Scientist: How does an antibody grip a largely helical surface where charged side chains sit right beside small nonpolar patches? That is the problem posed by this site on Repressor protein C2.

The target sequence: MKAKEFANKFGVSVEEMCRITELSRQGLNDIVSGKSPKPSKAKRIALHNLRDYAAICRAQDIKKANEDYENRMKMAEIFYVN

The starting antibody Fv: VH: QVQLQQSRAELARPGASVKMSCKASGYTFTRSDIQWVKQRPGQALEWIGYIDAELEVDKNNQKFKDKATLTADKSSSTAYMQLSSLTSDDSAVYYCARYEPLNTYWGQGTTLTVSS VL: DIVLTQSPAILSVTPGDSVSLSCRASQSIGFAFHWYQQRSHESPRLLITYQFLRESGIPSRFSGNGSGTDFTLNINSVETEDFGMYFCQQNFFGKSTFGGGTKLEIK

A model of the two together, with the target as the first chain:
């Protein structure tokens, strides 16, 4: 798997993935392709940051779901008064 | 029930070092960061740094780079902060906190007094 | 480095009043923005995480909103136990900054 494909499946651009992980594009590609099998501090930092980013994404998804629910509840009110 | 039990109050002289502890219980210690925060009397909270014991990574606020050293012992579920080259400005309450969205816990604080 | 500016520094109210506390960031920040309460002689207590998510056990009279650089904590019908200090915090991949605080006091 290449860095761009991995980033897209994660839900971000490859440029964003590099920023989150603090890795170069080559460093990211080496890790996701299996060309960097040894543990490293760079991998541990990347993992820490990706976990944190996933929590942010979850919070954003909750906000969107709540907004969509409230919008549907407002739209349905037309049947109450009509 | 999550608990963070911090070590007892410390009295130290200028130039000395102290090492504080933060013992975690009621959760898997390695699943969350331990954050460290300083608060001088009547003042705002000041972030010192974090440690991720699972991943063995830590970062400090640049202000505390040469002041605070963060470590952890996974076998005892304990995080440590060492403060070096103490001055009166280091007199404060120091908190540890388990950082977890929707379930963050703070320790009770350790008071450090630095006096001649 | 991000600076969080809280206003007002002191807010004097009567129980039952509804209030808004402000925190402004020096630059646009992400979603990892949090509010804490600290009563006298106590550890800080997380109220609101990720701008709007209420922490477990926090009464519904507390709510948060905002985005970008401007954030607000709302307290509807202040109760006597709500008096104390309130701090905002931003987090950027583990690195953190706190605001200077707002003291909520009885009028």

Colleague: It has to cover the nonpolar parts without burying charges that lack partners. All structures and binding outcomes here come from a prediction model, not from measurement. Numbering is sequential along each chain, with antibody residues marked heavy or light. Each variant is built on and compared with the template, the best design so far.

Scientist: What happens with heavy p.Leu55Arg/p.Tyr99Phe and light p.Phe31Val/p.Phe52Leu?

Colleague: The set is predicted to be very harmful, leaving no reliable binding pose. In the template, heavy Leu55 lies against target Leu47 and His48, and both light phenylalanines reach target Lys63. Arginine may be repelled by nearby target Arg44, but no mutation can be blamed alone.

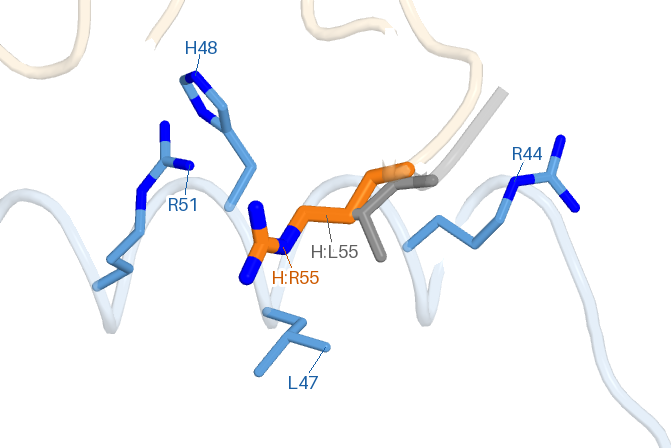
Heavy p.Leu55Arg near target Arg44, Leu47, His48 and Arg51, with the old side chain gray, the new one orange and target residues blue. Only one of the repeated predictions is pictured each time, with dashes for its possible hydrogen bonds; only those that persist from model to model count as bonds in the text.

Scientist: And heavy p.Asp33Glu/p.Tyr50Phe/p.Glu56Leu with light p.Phe31Val?

Colleague: That is predicted to be damaging. Heavy Asp33 hydrogen-bonds to target His48, whereas the longer glutamate approaches the like charge of target Asp52. Light Val31 keeps target Gln60 but misses Ala59 and Lys63. Repulsion and reduced coverage could both contribute.

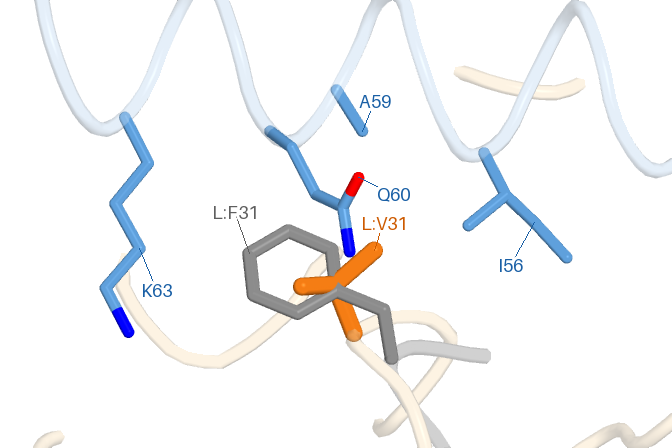
Light p.Phe31Val beside target Ile56, Ala59, Gln60 and Lys63.

Scientist: What about heavy p.Asp52Lys with light p.Phe31Tyr/p.Phe52Leu/p.Phe93Trp?

Colleague: This variant is predicted to be severely damaging and cannot be placed with confidence. It reverses a charge against target His48 and enlarges light Phe93, which rests on target Ile20, Asn49 and Tyr53. Either might disrupt the fit.

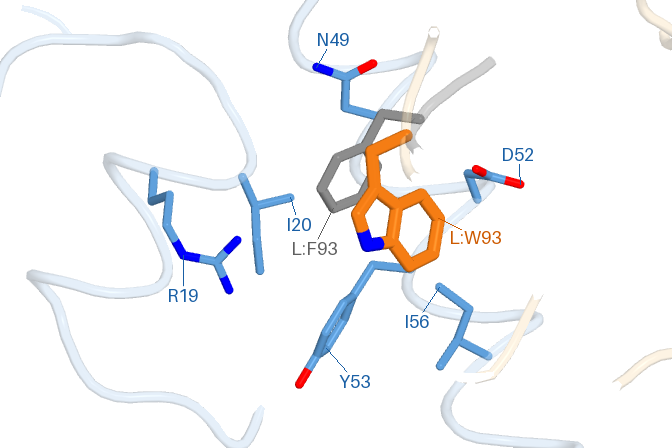
Light p.Phe93Trp overlaid on the template's pose, near target Ile20, Asn49 and Tyr53.

Scientist: What does light p.Phe31Glu do alone?

Colleague: It is predicted to be harmful. Glutamate touches target Ile56 and Gln60 but gives up the ring's contacts with Ala59 and Lys63, forming no salt bridge with that lysine. I infer that nonpolar coverage suits this patch better than negative charge.

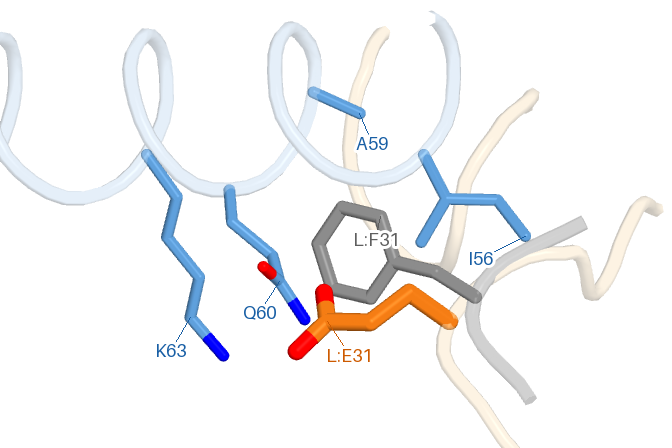
Light p.Phe31Glu with target Ile56, Ala59, Gln60 and Lys63.

Scientist: How about heavy p.Ala53Leu/p.Glu56Asp/p.Pro101His with light p.Leu53Met?

Colleague: Together they are predicted to be helpful, and this becomes the template. Heavy His101 hydrogen-bonds to target Arg58, which proline only grazes. Light Met53 keeps target Ala59 but loses Ile62, while heavy Leu53 and Asp56 make little or no contact. Target His48 switches its hydrogen bond from heavy Asp33 to heavy Asp52, and light Gln51 gains one to target Lys63. The added polar contacts may explain the gain.

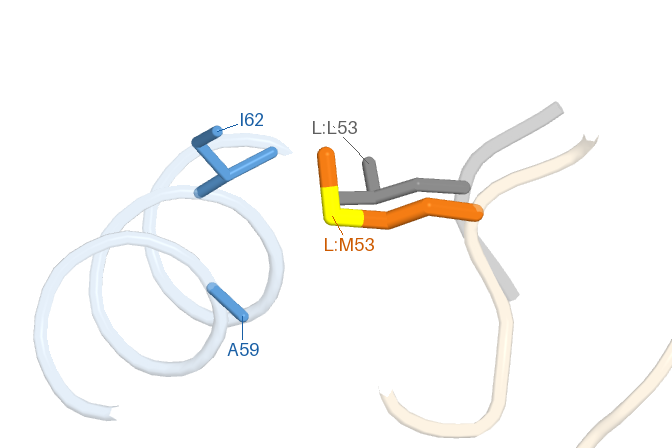
Light p.Leu53Met beside target Ala59 and Ile62.

Scientist: What follows from heavy p.Asp33Pro/p.Tyr50Trp/p.Leu55Asn and light p.Phe52Trp?

Colleague: They are predicted to be harmful. Heavy Pro33 and Trp50 still meet target His48, but heavy Asn55 loses leucine's packing on target Leu47 and His48 and its backbone hydrogen bond to Arg44. A polar amide probably covers that patch poorly. Light Trp52 also loses target Ala59.

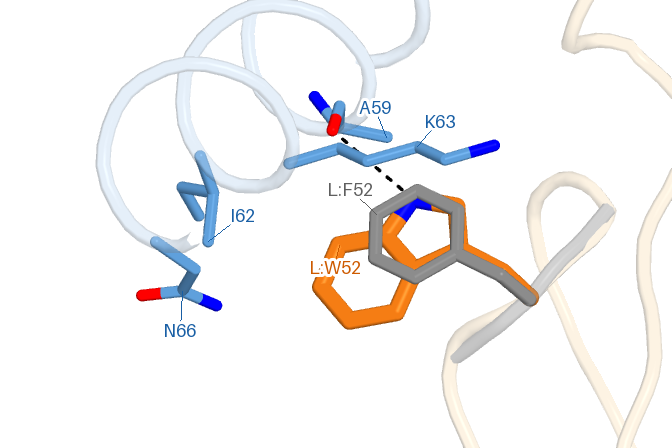
Light p.Phe52Trp near target Ala59, Ile62, Lys63 and Asn66.

Scientist: And heavy p.Asp33Thr/p.Tyr50Asp/p.Asp52Leu with light p.Phe52Ile?

Colleague: The combination is predicted to be highly damaging, with no dependable pose. All three original heavy residues touch target His48, so replacing them together may dismantle its surroundings, including the hydrogen bond from heavy Asp52.

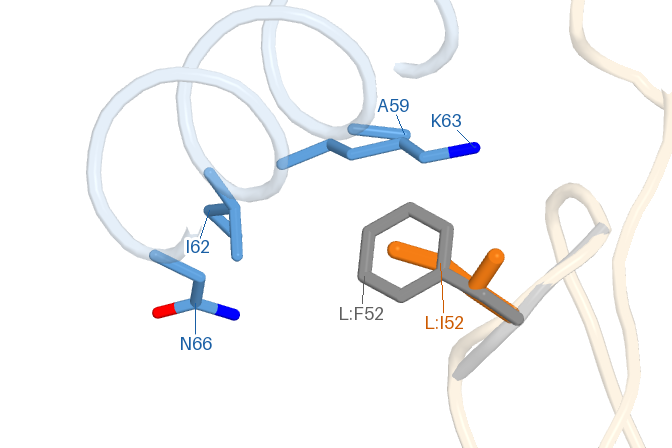
Light p.Phe52Ile overlaid on the template's pose, beside target Ala59, Ile62 and Lys63.

Scientist: What of heavy p.Arg31Ser/p.Asp33Phe/p.Asp58Glu and light p.Tyr50Leu?

Colleague: These are predicted to be damaging. Three salt bridges disappear: heavy Arg31 to target Asp52, heavy Asp58 to target Lys41, and the unmutated heavy Glu54 to target Arg51. Light Leu50 reaches only target Ala59, where tyrosine also covers Ala55 and Ile56. Both kinds of loss plausibly matter.

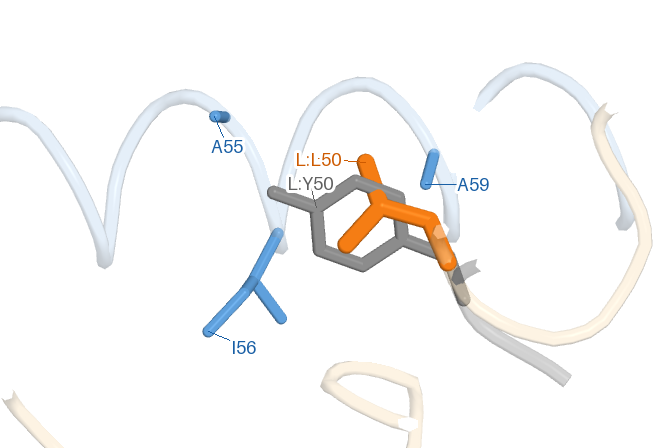
Light p.Tyr50Leu with target Ala55, Ile56 and Ala59.

Scientist: How does heavy p.Tyr50Lys/p.Asp52Gly/p.Glu54Phe/p.Asp56Pro fare?

Colleague: It is predicted to be very harmful, and no trustworthy pose emerges. The acids that pair with target His48 and Arg51 are gone, and glycine and proline might also reshape this heavy loop.

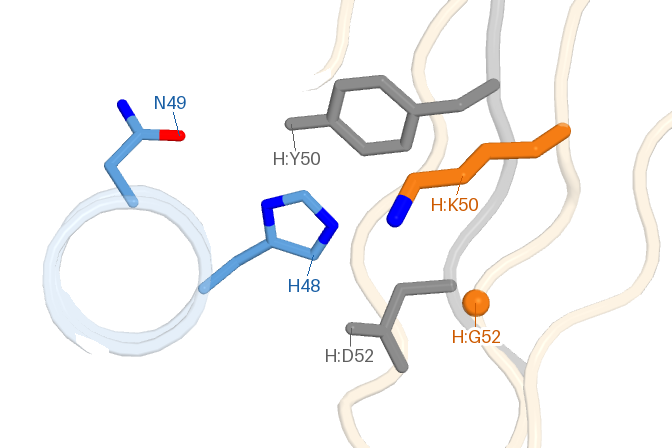
Heavy p.Tyr50Lys/p.Asp52Gly near target His48 and Asn49.

Scientist: And heavy p.Val57Ala with light p.Phe31Leu/p.Ala32Gly/p.Phe93Gly?

Colleague: That variant is predicted to be harmful. Light Gly93 trades packing on target Arg19 and Ile20 for a backbone hydrogen bond to Asn49, and light Gly32 only brushes target Ile56. Heavy Ala57 keeps its partners, and light Leu31 meets target Ala59 and Gln60. Lost packing may be the cost, along with light Gln51's lost bond to target Lys63.

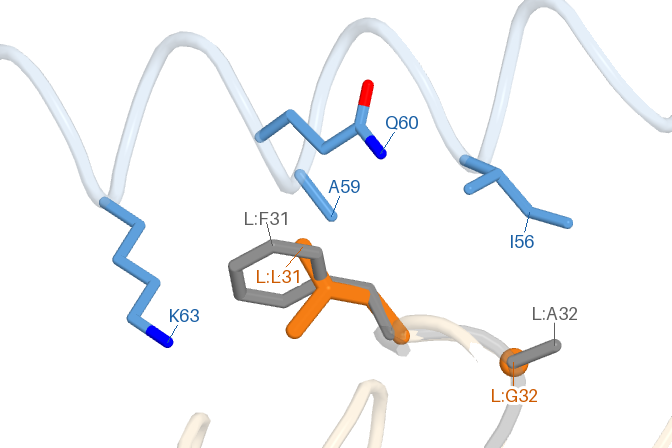
Light p.Phe31Leu/p.Ala32Gly beside target Ile56, Ala59, Gln60 and Lys63.

Scientist: What about heavy p.Tyr50His/p.Leu55Asn with light p.Tyr50Arg/p.Phe52Tyr?

Colleague: They are predicted to be severely damaging, leaving the pose uncertain. Heavy Leu55 and light Tyr50 cover target Leu47 and Ile56 respectively, and polar or charged replacements may suit those nonpolar surfaces badly.

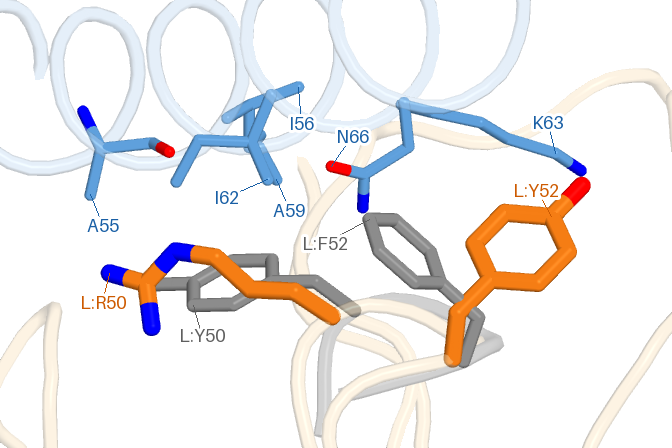
Light p.Tyr50Arg/p.Phe52Tyr overlaid on the template's pose, near target Ala55, Ile56, Ala59 and Ile62.

Scientist: What does light p.Ser96Tyr do alone?

Colleague: It is predicted to be advantageous and joins the template. Serine has no stable contact, while tyrosine hydrogen-bonds to target His48 and Asp52. The longer side chain apparently carries a hydroxyl across a gap that serine cannot span. Heavy Asp58 also gains a backbone hydrogen bond to target Lys41, and heavy His101 meets target Ala55.

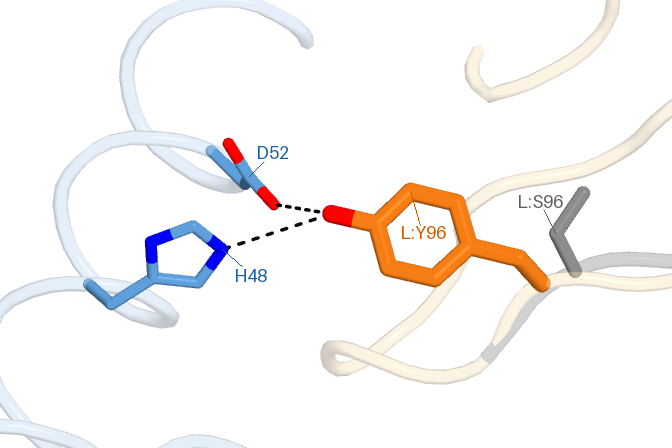
Light p.Ser96Tyr with target His48 and Asp52.

Scientist: And heavy p.Glu54Trp with light p.Ala32Trp/p.Phe52Ile/p.Asn91Trp?

Colleague: This set is predicted to be very harmful. Heavy Trp54 lies against target Arg51, whose salt bridge passes to heavy Asp52. Both light tryptophans contact target Ile56, but light Ile52 loses target Ala59 and Ile62, and light Tyr96 loses its bond to target His48. The added bulk may disturb neighboring contacts.

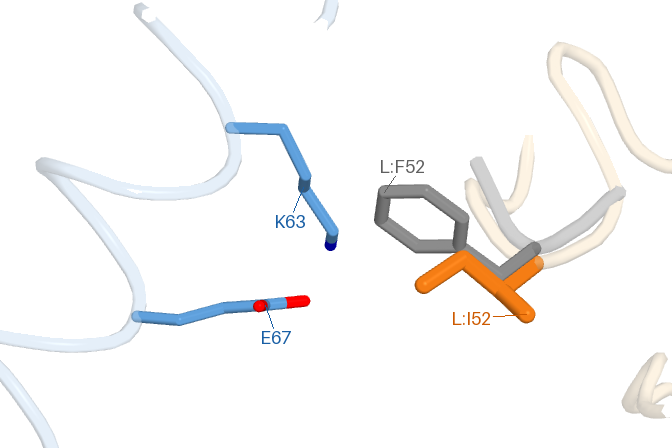
Light p.Phe52Ile near target Lys63 and Glu67, with the template overlaid on the variant's pose.

Scientist: How about heavy p.Tyr50Leu/p.Tyr99Phe and light p.Phe52Leu/p.Tyr96Arg?

Colleague: The result is predicted to be damaging. Light Arg96 loses both of tyrosine's hydrogen bonds, and light Leu52 retains only target Lys63. Heavy Leu50 still touches target His48, while heavy Phe99 has no lasting contact. A salt bridge from heavy Arg31 to target Asp52 seemingly fails to compensate.

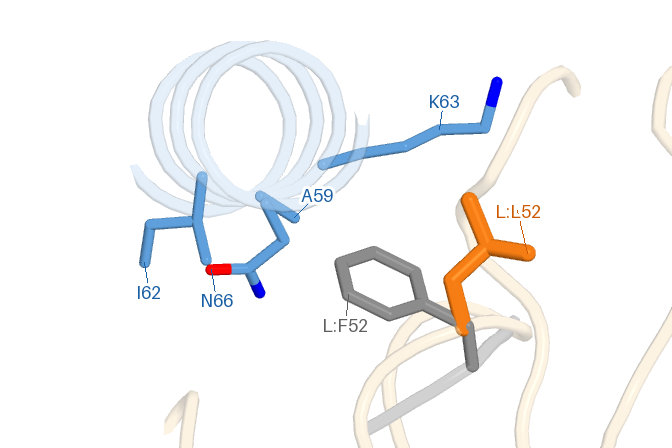
Light p.Phe52Leu beside target Ala59, Ile62, Lys63 and Asn66.

Scientist: What happens with heavy p.Asp33Val and light p.Phe31Leu/p.Ala32Gly/p.Phe92Tyr?

Colleague: They are predicted to be helpful, so all four enter the template. Light Tyr92 hydrogen-bonds to target Glu16 and rests on Tyr53, where phenylalanine has no stable contact. Heavy Val33 packs against target His48, which aspartate now only skims, and heavy Tyr99 gains a bond to target Asp52. Light Leu31 adds target Ala59, while light Gly32 hardly reaches target Ile56. That pair also appears in an earlier losing variant, so its value may depend on the accompanying mutations.

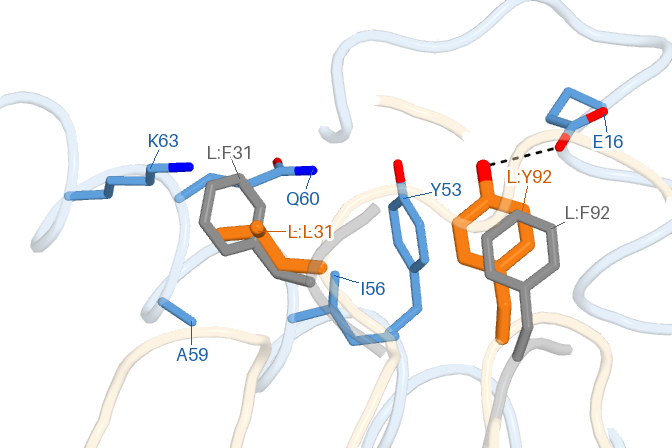
Light p.Phe31Leu/p.Phe92Tyr with target Glu16, Tyr53, Ala59, Gln60 and Lys63.

Scientist: And heavy p.Tyr50Val/p.His101Lys with light p.Leu31Val/p.Gly32Ile?

Colleague: That is predicted to be highly damaging. Heavy Val50 loses target His48, and heavy Lys101 loses histidine's contacts with target Arg51, Asp52 and Ala55. The pose shifts, and heavy Lys59's salt bridge to target Glu22 breaks. Light Val31 keeps its contacts, while light Ile32 meets target Ile56 and could contribute to the shift.

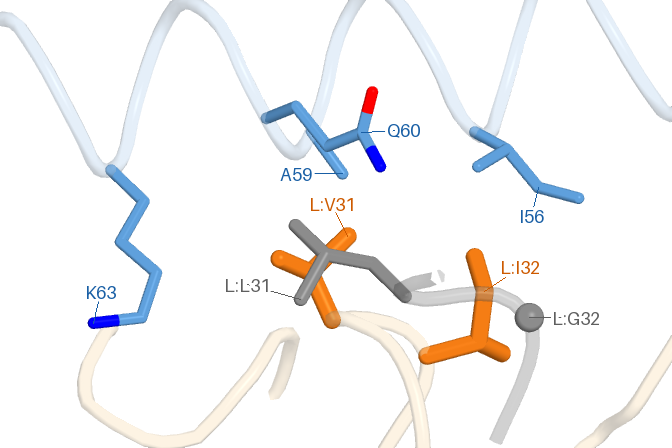
Light p.Leu31Val/p.Gly32Ile near target Ile56, Ala59, Gln60 and Lys63.

Scientist: What of heavy p.Glu54Arg with light p.Leu31Ile/p.Tyr50Val/p.Asn91Met?

Colleague: It is predicted to be harmful. Heavy Arg54 puts a positive charge beside target Arg51 in place of a salt bridge, probably causing repulsion. All three new light residues touch target Ile56, but light Ile31 loses target Ala59 and Lys63, and light Val50 loses target Ala55 and Ala59.

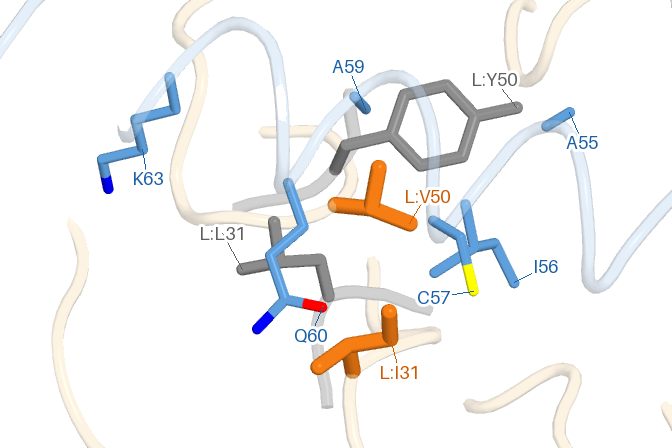
Light p.Leu31Ile/p.Tyr50Val beside target Ala55, Ile56, Ala59, Gln60 and Lys63.

Scientist: Which design comes out best overall?

Colleague: The template carrying heavy p.Asp33Val/p.Ala53Leu/p.Glu56Asp/p.Pro101His and light p.Phe31Leu/p.Ala32Gly/p.Leu53Met/p.Phe92Tyr/p.Ser96Tyr. It is predicted to be far better than the start, with moderate confidence in its interface.

Its sequence: VH: QVQLQQSRAELARPGASVKMSCKASGYTFTRSVIQWVKQRPGQALEWIGYIDLELDVDKNNQKFKDKATLTADKSSSTAYMQLSSLTSDDSAVYYCARYEHLNTYWGQGTTLTVSS VL: DIVLTQSPAILSVTPGDSVSLSCRASQSIGLGFHWYQQRSHESPRLLITYQFMRESGIPSRFSGNGSGTDFTLNINSVETEDFGMYFCQQNYFGKYTFGGGTKLEIK

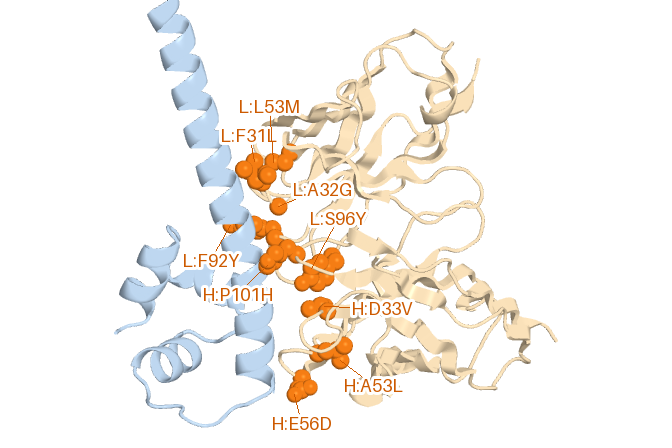
The whole final complex, with the target pale blue, the binder pale orange and side chains that differ from the start as orange spheres.

Scientist: So what does this target want from a binder?

Colleague: The predictions favor surrounding target His48 with packing from heavy Val33, Tyr50 and Leu55, plus hydrogen bonds from heavy Asp52 and light Tyr96. That light tyrosine is the only gain isolated by a single mutation, and it joins heavy Tyr99 and His101 in bonding to target Asp52.

Around this center, they favor an acid at heavy 54 for target Arg51, a base at heavy 59 for target Glu22, and tyrosine at light 92 for target Glu16. From target Ala55 to Lys63, they favor nonpolar coverage by light Leu31 and the rings of light Tyr50 and Phe52.

They disfavor like charges beside target Arg51 or Asp52, glutamate at light 31, and bulk at light 32. Every variant replacing heavy Tyr50, heavy Leu55, light Tyr50 or light Phe52 also fares worse. Apart from the glutamate, these warnings rest on combined mutations, so they are less certain.